Tuning a minibinder against an SRPBCC family protein

The target is an SRPBCC family protein from an Alphaproteobacteria bacterium. Its binding site spans a largely hydrophobic helical surface, a stretch of strand and several nearby loops.

Target sequence: MTERLIVDYEGRIARPPREVGAQFGDMRHHASHTVHKGIVFTVHADDGTTCKFRQAVRLLGMMQIDEVVLTRNADGSLTSDVVSGTNAGTRFTQRFADDGKGGTIVHFRADLPVQGIKKLLKPLFRRAVYGTIDKAFREDVVDLEQMGYPRRA

The starting design is a 90-residue helical minibinder: MTLLEIPLEFIKSLLKASDDDDPYASLIQAINVAAIVYDAVKEKLKDGASTDEIAKYARKQLKKNGYHDNAEPIKESLLKSFIRKLMAHN

This is the structural model for those sequences.
């Protein structure tokens, strides 16, 4: 059995849960607008339940390319599975809870395979994953609270 | 040098050569690269492969795992230094 790394993160956004969940799951929006600087999203297909997309980013002078399947679950949560690429086998889950004040508590869980030397590097890897989630979350906060979602064309 | 220190030095060197705006994403990438190279060494060392042969195989494994080489993605001297240290440790 492959060892897993679980990283939990939560944060608040001053928008209703339905709107936050819609923006987080809207990959055409993320492909058309700069929400996450330096990341290029390409939507292959979206049937309303399942969105298949590519994520490409240049890091350390290399293009990192992942193919991802995002599922919109009946309870309003999102599940993203990385099916090929550097981060294949990662599952990311996002849940959107009412904060009681017109906003949303977003609960993130990242579930990543850890093999070989990564087992020895696990604390460092955990910190890097947490920091990446935090940065991406703050960018979505800016998008939802300041830039406006949906965008006015 | 311990088995942990060898990949940490490699990771540090990769990050030092980088000017990316996202240090945590770069760290994830550096860890992934180090892991792929480590596995390449572990796999080929039992076959008596040379440093050059292992470096070639490691780059093949990087491409297989979604990395696309360009003119200078990872300096050959850095990659081979990491490989030699891993070989000497085993």
């Amino acid at each position: 059995m492959t060892e897993r790394l679980i990283v939990d993160y939560e944060g608040r956004i001053a928008r209703p849960p339905r709107e936050v969940g819609a923006q987080f799951g809207d990959m055409r929006h993320h492909a058309s607008h700069t929400v996450h600087k330096g990341i290029v999203f390409t939507v292959h297909a979206d049937d309303g339940t399942t969105c298949k997309f590519r994520q490409a980013v240049r890091l350390l002078g290399m293009m990192q390319i992942d193919e991802v399947v995002l599922t919109r679950n009946a309870d309003g949560s999102l599940t993203s599975d990385v099916v090929s690429g550097t981060n294949a086998g990662t599952r990311f889950t996002q849940r959107f809870a009412d904060d009681g004040k017109g906003g949303t508590i977003v609960h993130f869980r990242a579930d990543l395979p850890v093999q070989g030397i990564k087992k020895l590097l696990k604390p460092l890897f955990r910190r890097a994953v947490y920091g990446t989630i935090d940065k991406a979350f703050r960018e979505d906060v800016v998008d939802l609270e300041q830039m406006g979602y949906p965008r006015r064309a | 040098m311990t088995l942990l220190e060898i990949p940490l030095e490699f990771i540090k060197s990769l990050l030092k050569a980088s000017d990316d705006d996202d240090p945590y994403a770069s760290l994830i990438q550096a860890i992934n690269v180090a892991a792929i190279v480590y596995d390449a060494v572990k796999e080929k060392l039992k076959d008596g492969a040379s440093t050059d042969e292992i470096a070639k195989y490691a780059r093949k494994q990087l491409k297989k795992n979604g990395y696309h080489d360009n003119a200078e993605p990872i300096k050959e001297s850095l990659l081979k230094s990491f490989i030699r240290k891993l070989m000497a440790h085993n």

The binder's first two helices lie against the target's helical surface, from Ile117 to Lys135. Its second helix and the surrounding loops also reach target Leu59 to Ile65, Thr86 and Asn87. Every structure and binding outcome here is computed, and none is measured. Mutations always refer to the binder, and each mutant is built on the running best.

1. L15K/N70D changes Leu15, which only grazes target Leu60, and Asn70, which has no stable target contact. Relative to the running best, the pair seems to leave predicted complex formation unaffected, so it is not kept. Lys15 still grazes Leu60, and Asp70 finds no lasting partner. Both positions probably lie too far toward the edge for these charges to matter.

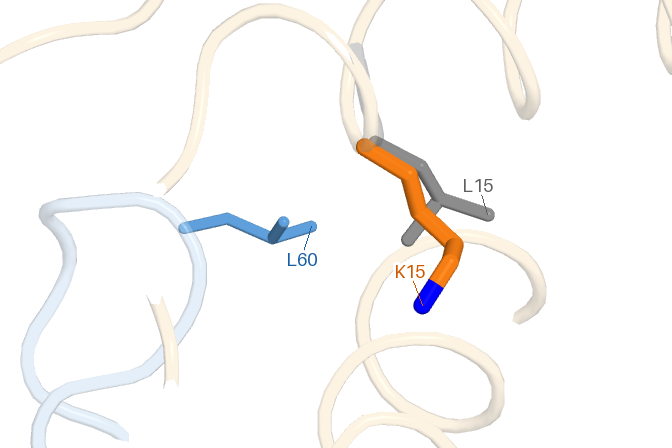
L15K beside target Leu60, with the old side chain in gray, the new one in orange and the target in blue. Here and below, any dashes link polar atoms that lie close in one sampled model; some don't hold up in repeat predictions, and the text doesn't count them.

2. L14I/S18G/Y24R alters Leu14 and Ser18, both near target Leu60, and Tyr24, which lies across target Arg127, Ala128, Gly131 and Thr132. Carrying these mutations, the binder is predicted to bind worse than the running best. Ile14 still meets Leu60 and Gly18 skims it, but Arg24 retains only Gly131. A positive charge near target Arg127 and Lys135 may be unwelcome, though the glycine could also loosen the binder's loop.

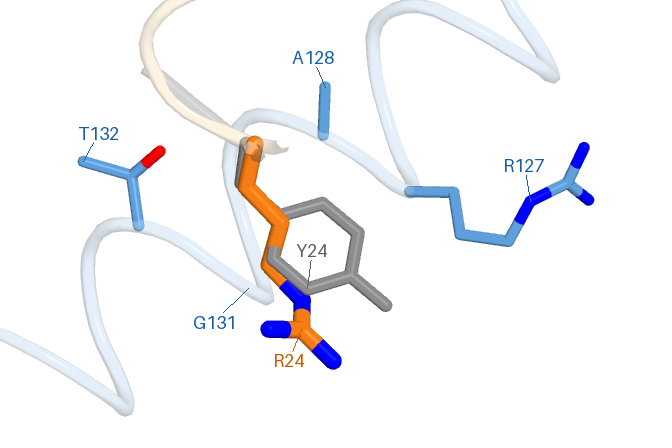
Y24R with target Arg127, Ala128, Gly131 and Thr132.

3. A35F/Y38I/H68V replaces Ala35, against target Lys118, and Tyr38, against target Ile117, along with His68, which pairs its backbone with target Met63 and touches Ile65. If you make these mutations, predicted binding goes down sharply. Phe35 reaches Ile117, Lys118 and Leu121, and the other two positions keep their partners, while binder Pro7 loses Ile117. The ring may crowd a space suited to alanine, but the contacts do not clearly explain so large a drop.

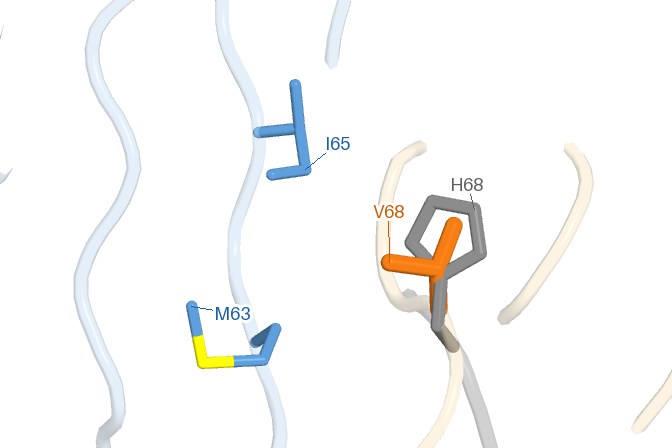
H68V with target Met63 and Ile65.

4. P7A/Y67F changes Pro7, a first-helix residue touching target Ile117, and Tyr67, a loop residue resting on target Met62 and Thr86. The pair seems to favor complex formation in the model, and this mutant becomes the running best. Ala7 keeps Ile117, Phe67 adds target Gln64, and binder Ile11 now meets target Leu121. Alanine may allow a more regular helix, and a ring without its hydroxyl may settle more easily against the strand. Either or both could be responsible.

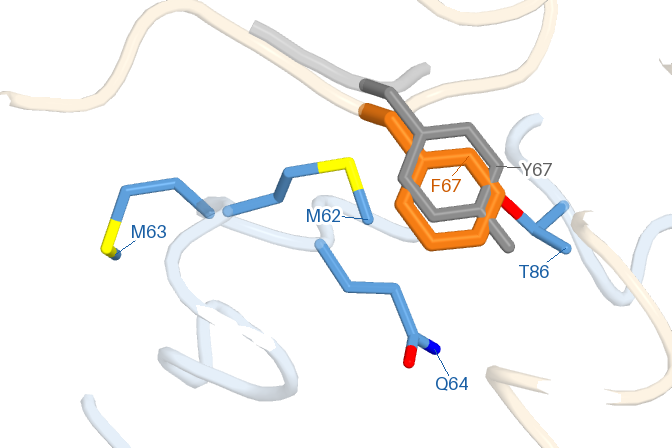
Y67F with target Met62, Met63, Gln64 and Thr86.

5. D20E/I28L alters Asp20, which touches target Leu59 and hydrogen-bonds to the Leu60 backbone, and Ile28, which sits among target Phe125, Ala128, Val129 and Thr132. With these mutations, the binder is expected to bind like the running best. Glu20 loses the hydrogen bond, and Leu28 holds only Phe125 and Ala128. That bond appears dispensable, and position 28 seems to accept differently shaped aliphatic side chains.

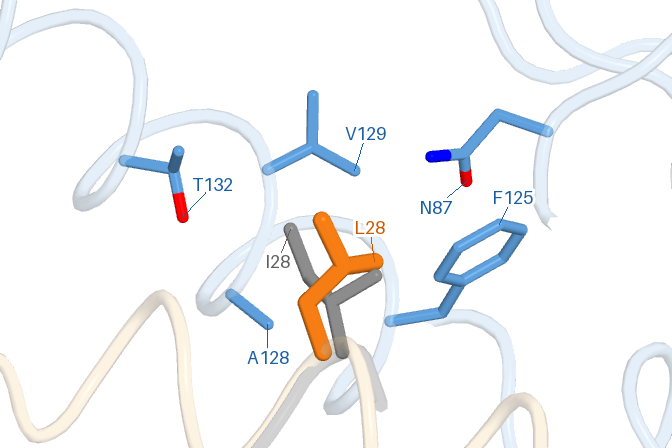
I28L with target Asn87, Phe125, Ala128, Val129 and Thr132.

6. L27K/A34I replaces Leu27, which lies on target Leu124 and Ala128, and Ala34, which brushes target Ile117. Make both changes and predicted binding stays put. Lys27 largely withdraws, while Ile34 settles against Ile117 and Leu121. Binder Ala7, Leu8 and Ile11 lose their contacts with that same pair, so the new hydrophobic packing may simply replace the old.

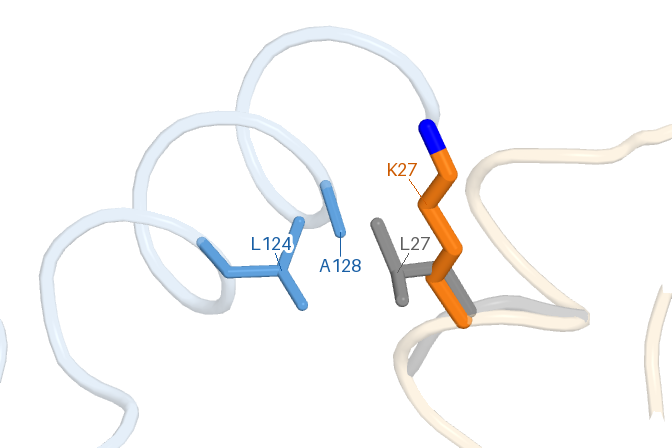
L27K with target Leu124 and Ala128.

7. D22N/S26L/Q29R changes Asp22, which forms a salt bridge with target Lys135, and Ser26, which skims target Leu59 and Leu60. Gln29 touches both leucines and hydrogen-bonds to target Gln64. Relative to the running best, the trio seems to strongly disfavor predicted complex formation. Leu26 gains closer contact with the leucines and Arg29 bonds to the target's Met62 backbone, but neutral Asn22 cannot make the salt bridge. Losing that charge pair is a plausible cause, as is crowding from the two larger side chains.

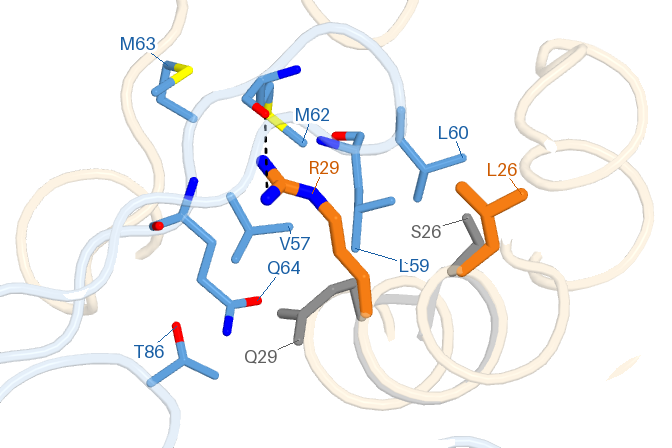
Q29R and S26L with target Leu59, Leu60, Met62 and Gln64.

8. D22Q/I31A/A34G alters Asp22, the partner of target Lys135, and Ala34, at the fringe of target Ile117. It also changes Ile31, which nestles against target Lys118, Leu124 and Phe125. Carrying these mutations, the binder is predicted to bind far worse than the running best. Gln22 contacts target Leu59 and makes no salt bridge, while Ala31 and Gly34 hardly reach the target. The lost charge pair, thinner hydrophobic packing and a helix-weakening glycine could all contribute.

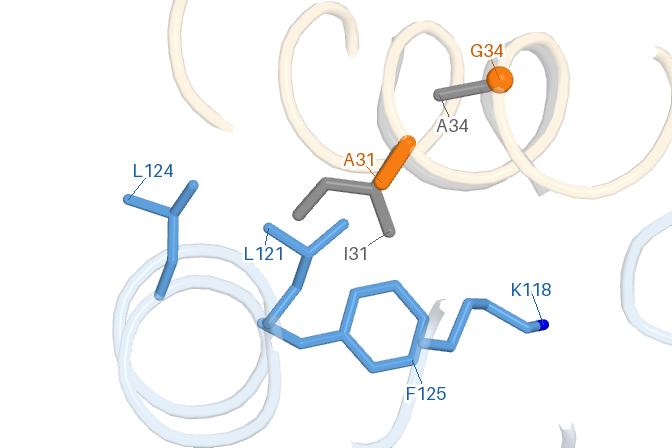
I31A and A34G with target Lys118, Leu121, Leu124 and Phe125.

9. D22E/A25L swaps the Asp22 that pairs with target Lys135, plus Ala25, which touches target Leu59 and hydrogen-bonds through its backbone to Thr132. If you make these mutations, computed binding holds about steady. Glu22 keeps the salt bridge, though it comes close to the like charge of target Glu139. Leu25 preserves alanine's contacts and adds packing with Thr132. Set beside the asparagine and glutamine mutants, this suggests that negative charge at position 22 matters more than exact length.

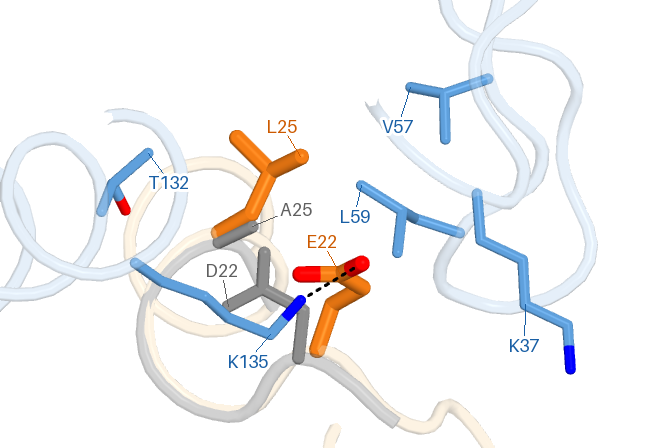
A25L and D22E with target Leu59, Thr132 and Lys135.

10. N65Q/N70Q lengthens Asn65, whose backbone hydrogen-bonds to target Thr86, and Asn70, which in the running best bonds to the backbone of target Gly61. The pair seems to leave modeled complex formation unaffected. Gln65 keeps the Thr86 bonds, presumably because they come from its main chain. Gln70 trades its hydrogen bond for contact with target Met63.

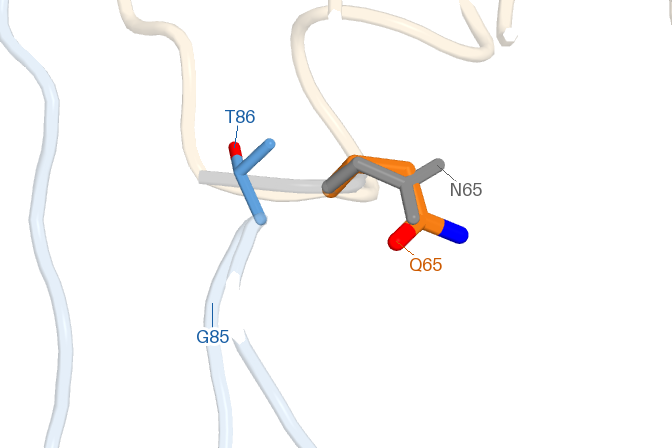
N65Q with target Gly85 and Thr86.

11. L3Y/S18F puts rings in place of Leu3, which rests on target Ile117 and Leu120, and Ser18, which grazes target Leu60. So altered, the binder is predicted to bind like the running best. Tyr3 makes only glancing contact, whereas Phe18 lies against target Leu60 and Gly61. A loss at one edge may offset a gain at the other, or neither may count for much.

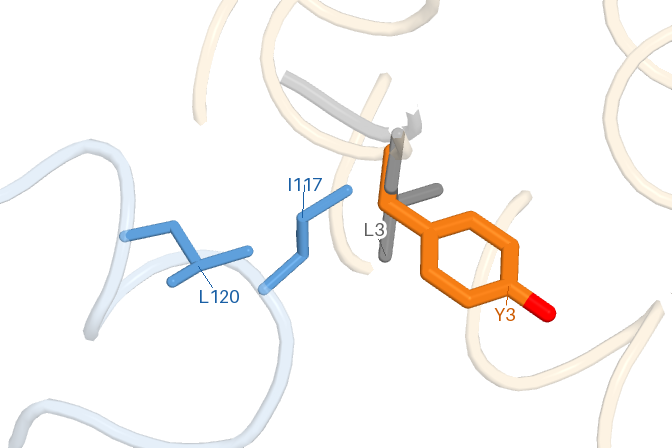
L3Y with target Ile117 and Leu120.

12. D20V/I28L/Q29Y changes Asp20, bonded to the target's Leu60 backbone, Ile28, in the patch around target Phe125, and Gln29, bonded to target Gln64. With all three in place, predicted binding stays put. Val20 has no stable target contact, Leu28 keeps only Phe125, and Tyr29 keeps only target Leu59. The contacts do not explain why so much can go, but neither hydrogen bond looks essential.

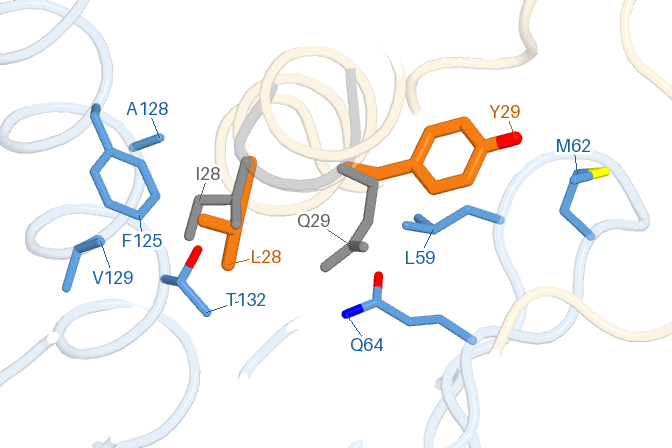
Q29Y and I28L with target Leu59, Gln64, Phe125 and Ala128.

13. Y24L/N65S/G66L replaces Tyr24, spread over target Arg127, Ala128 and Gly131, along with Asn65 and Gly66, whose backbones bond to target Thr86 and Ile65 respectively. Relative to the running best, the set seems to leave predicted complex formation unchanged. Leu24 touches only Gly131, and Ser65 retains part of the bonding to Thr86. Leu66 gives up the backbone pairing and leans on target Met62 and Thr86, which may compensate. Since Leu24 covers as little of the target as Arg24 did, lost ring contact alone is unlikely to explain mutant 2.

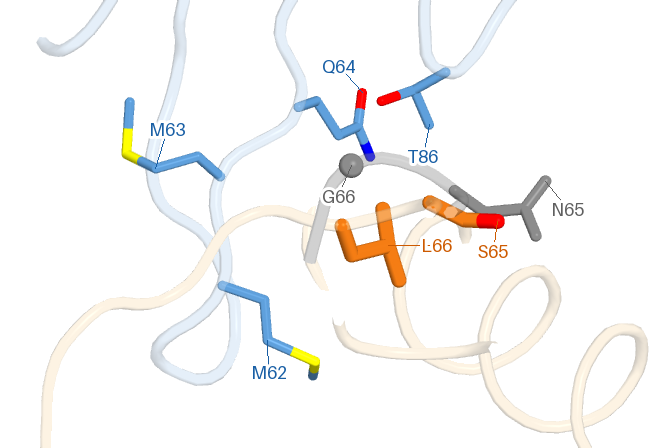
G66L and N65S with target Met62, Met63, Gln64 and Thr86, the old binder laid onto the new pose.

14. D22E/A25I/N65V alters Asp22, paired with target Lys135, Ala25, which meets target Leu59 and Thr132, and Asn65, bonded to target Thr86. Carrying these mutations, the binder is expected to bind worse than the running best. Glu22 keeps the salt bridge, again near target Glu139, but Ile25 and Val65 both lose their backbone hydrogen bonds. Because D22E is tolerated in mutant 9, suspicion falls on the other two. Both branch right beside the backbone, unlike the tolerated Leu25, Gln65 and Ser65, and may disturb its position.

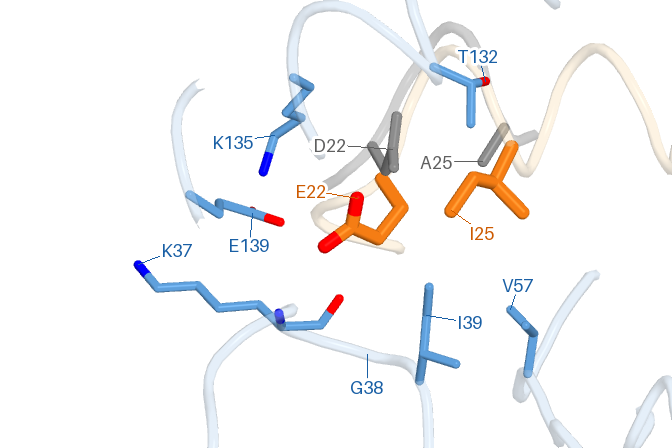
A25I and D22E with target Thr132, Lys135 and Glu139.

15. Y24S/I28V/L62M changes Tyr24, over target Arg127, Ala128 and Gly131, and Ile28, among target Phe125, Ala128, Val129 and Thr132. Binder Leu62, in the third helix, has no stable target contact. If you make these mutations, predicted binding goes up, and this mutant becomes the running best. Ser24 touches Ala128 and Gly131, Val28 touches Ala128 and Val129, and binder Met62 stays off the interface. Binder Asn32 gains a hydrogen bond to the target's Thr86 backbone. Smaller side chains may let the second helix seat better, although an indirect effect of L62M is also possible.

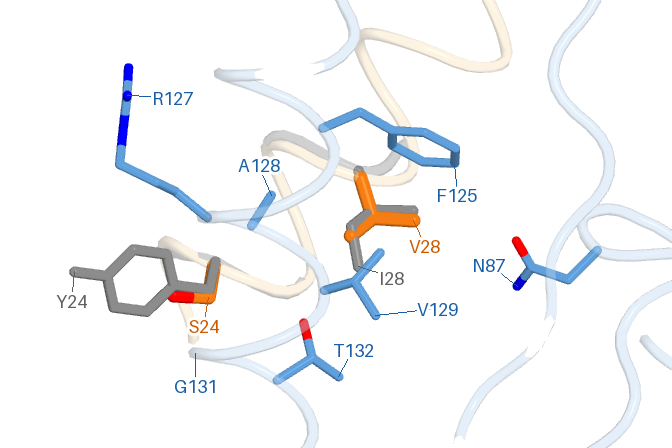
I28V and Y24S with target Phe125, Ala128, Val129 and Gly131.

The best design overall is mutant 15, which carries P7A/Y24S/I28V/L62M/Y67F. It has a confidently modeled interface and is predicted to bind better than the starting design.

Final sequence: MTLLEIALEFIKSLLKASDDDDPSASLVQAINVAAIVYDAVKEKLKDGASTDEIAKYARKQMKKNGFHDNAEPIKESLLKSFIRKLMAHN

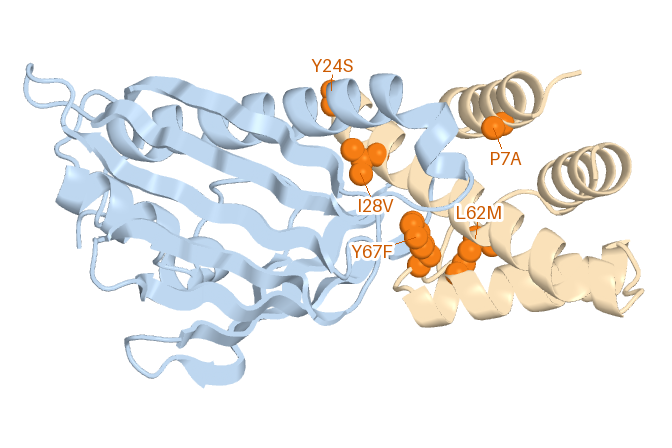
The whole final complex, with the target in pale blue, the binder in pale orange and the side chains that differ from the start as orange spheres.

So what does this target want? The predictions favor an aliphatic face against target Ile117, Leu120, Leu121, Leu124 and Phe125, supplied by binder Leu3, Leu4, Ala7, Leu8, Ile11, Leu27 and Ile31. They favor compact Ser24 and Val28 opposite target Ala128, and an acidic residue at binder position 22 for target Lys135. Binder Asn32 provides polar links to target Thr86, Asn87 and Lys118. Along the strand, the favored design lays Phe67 over target Met62, Gln64 and Thr86, while the backbones of binder residues 65, 66 and 68 bond to target Thr86, Ile65 and Met63.

The predictions argue against neutralizing binder position 22, stripping side chains from 31 and 34, placing arginine at 24 or 29, adding a ring at 35, or branching next to the backbone at 25 and 65. Each of these appears alongside other mutations, so they are cautions rather than isolated causes. Binder positions 3, 15, 20 and 70 look forgiving, and extra contacts alone do not reliably improve predicted binding.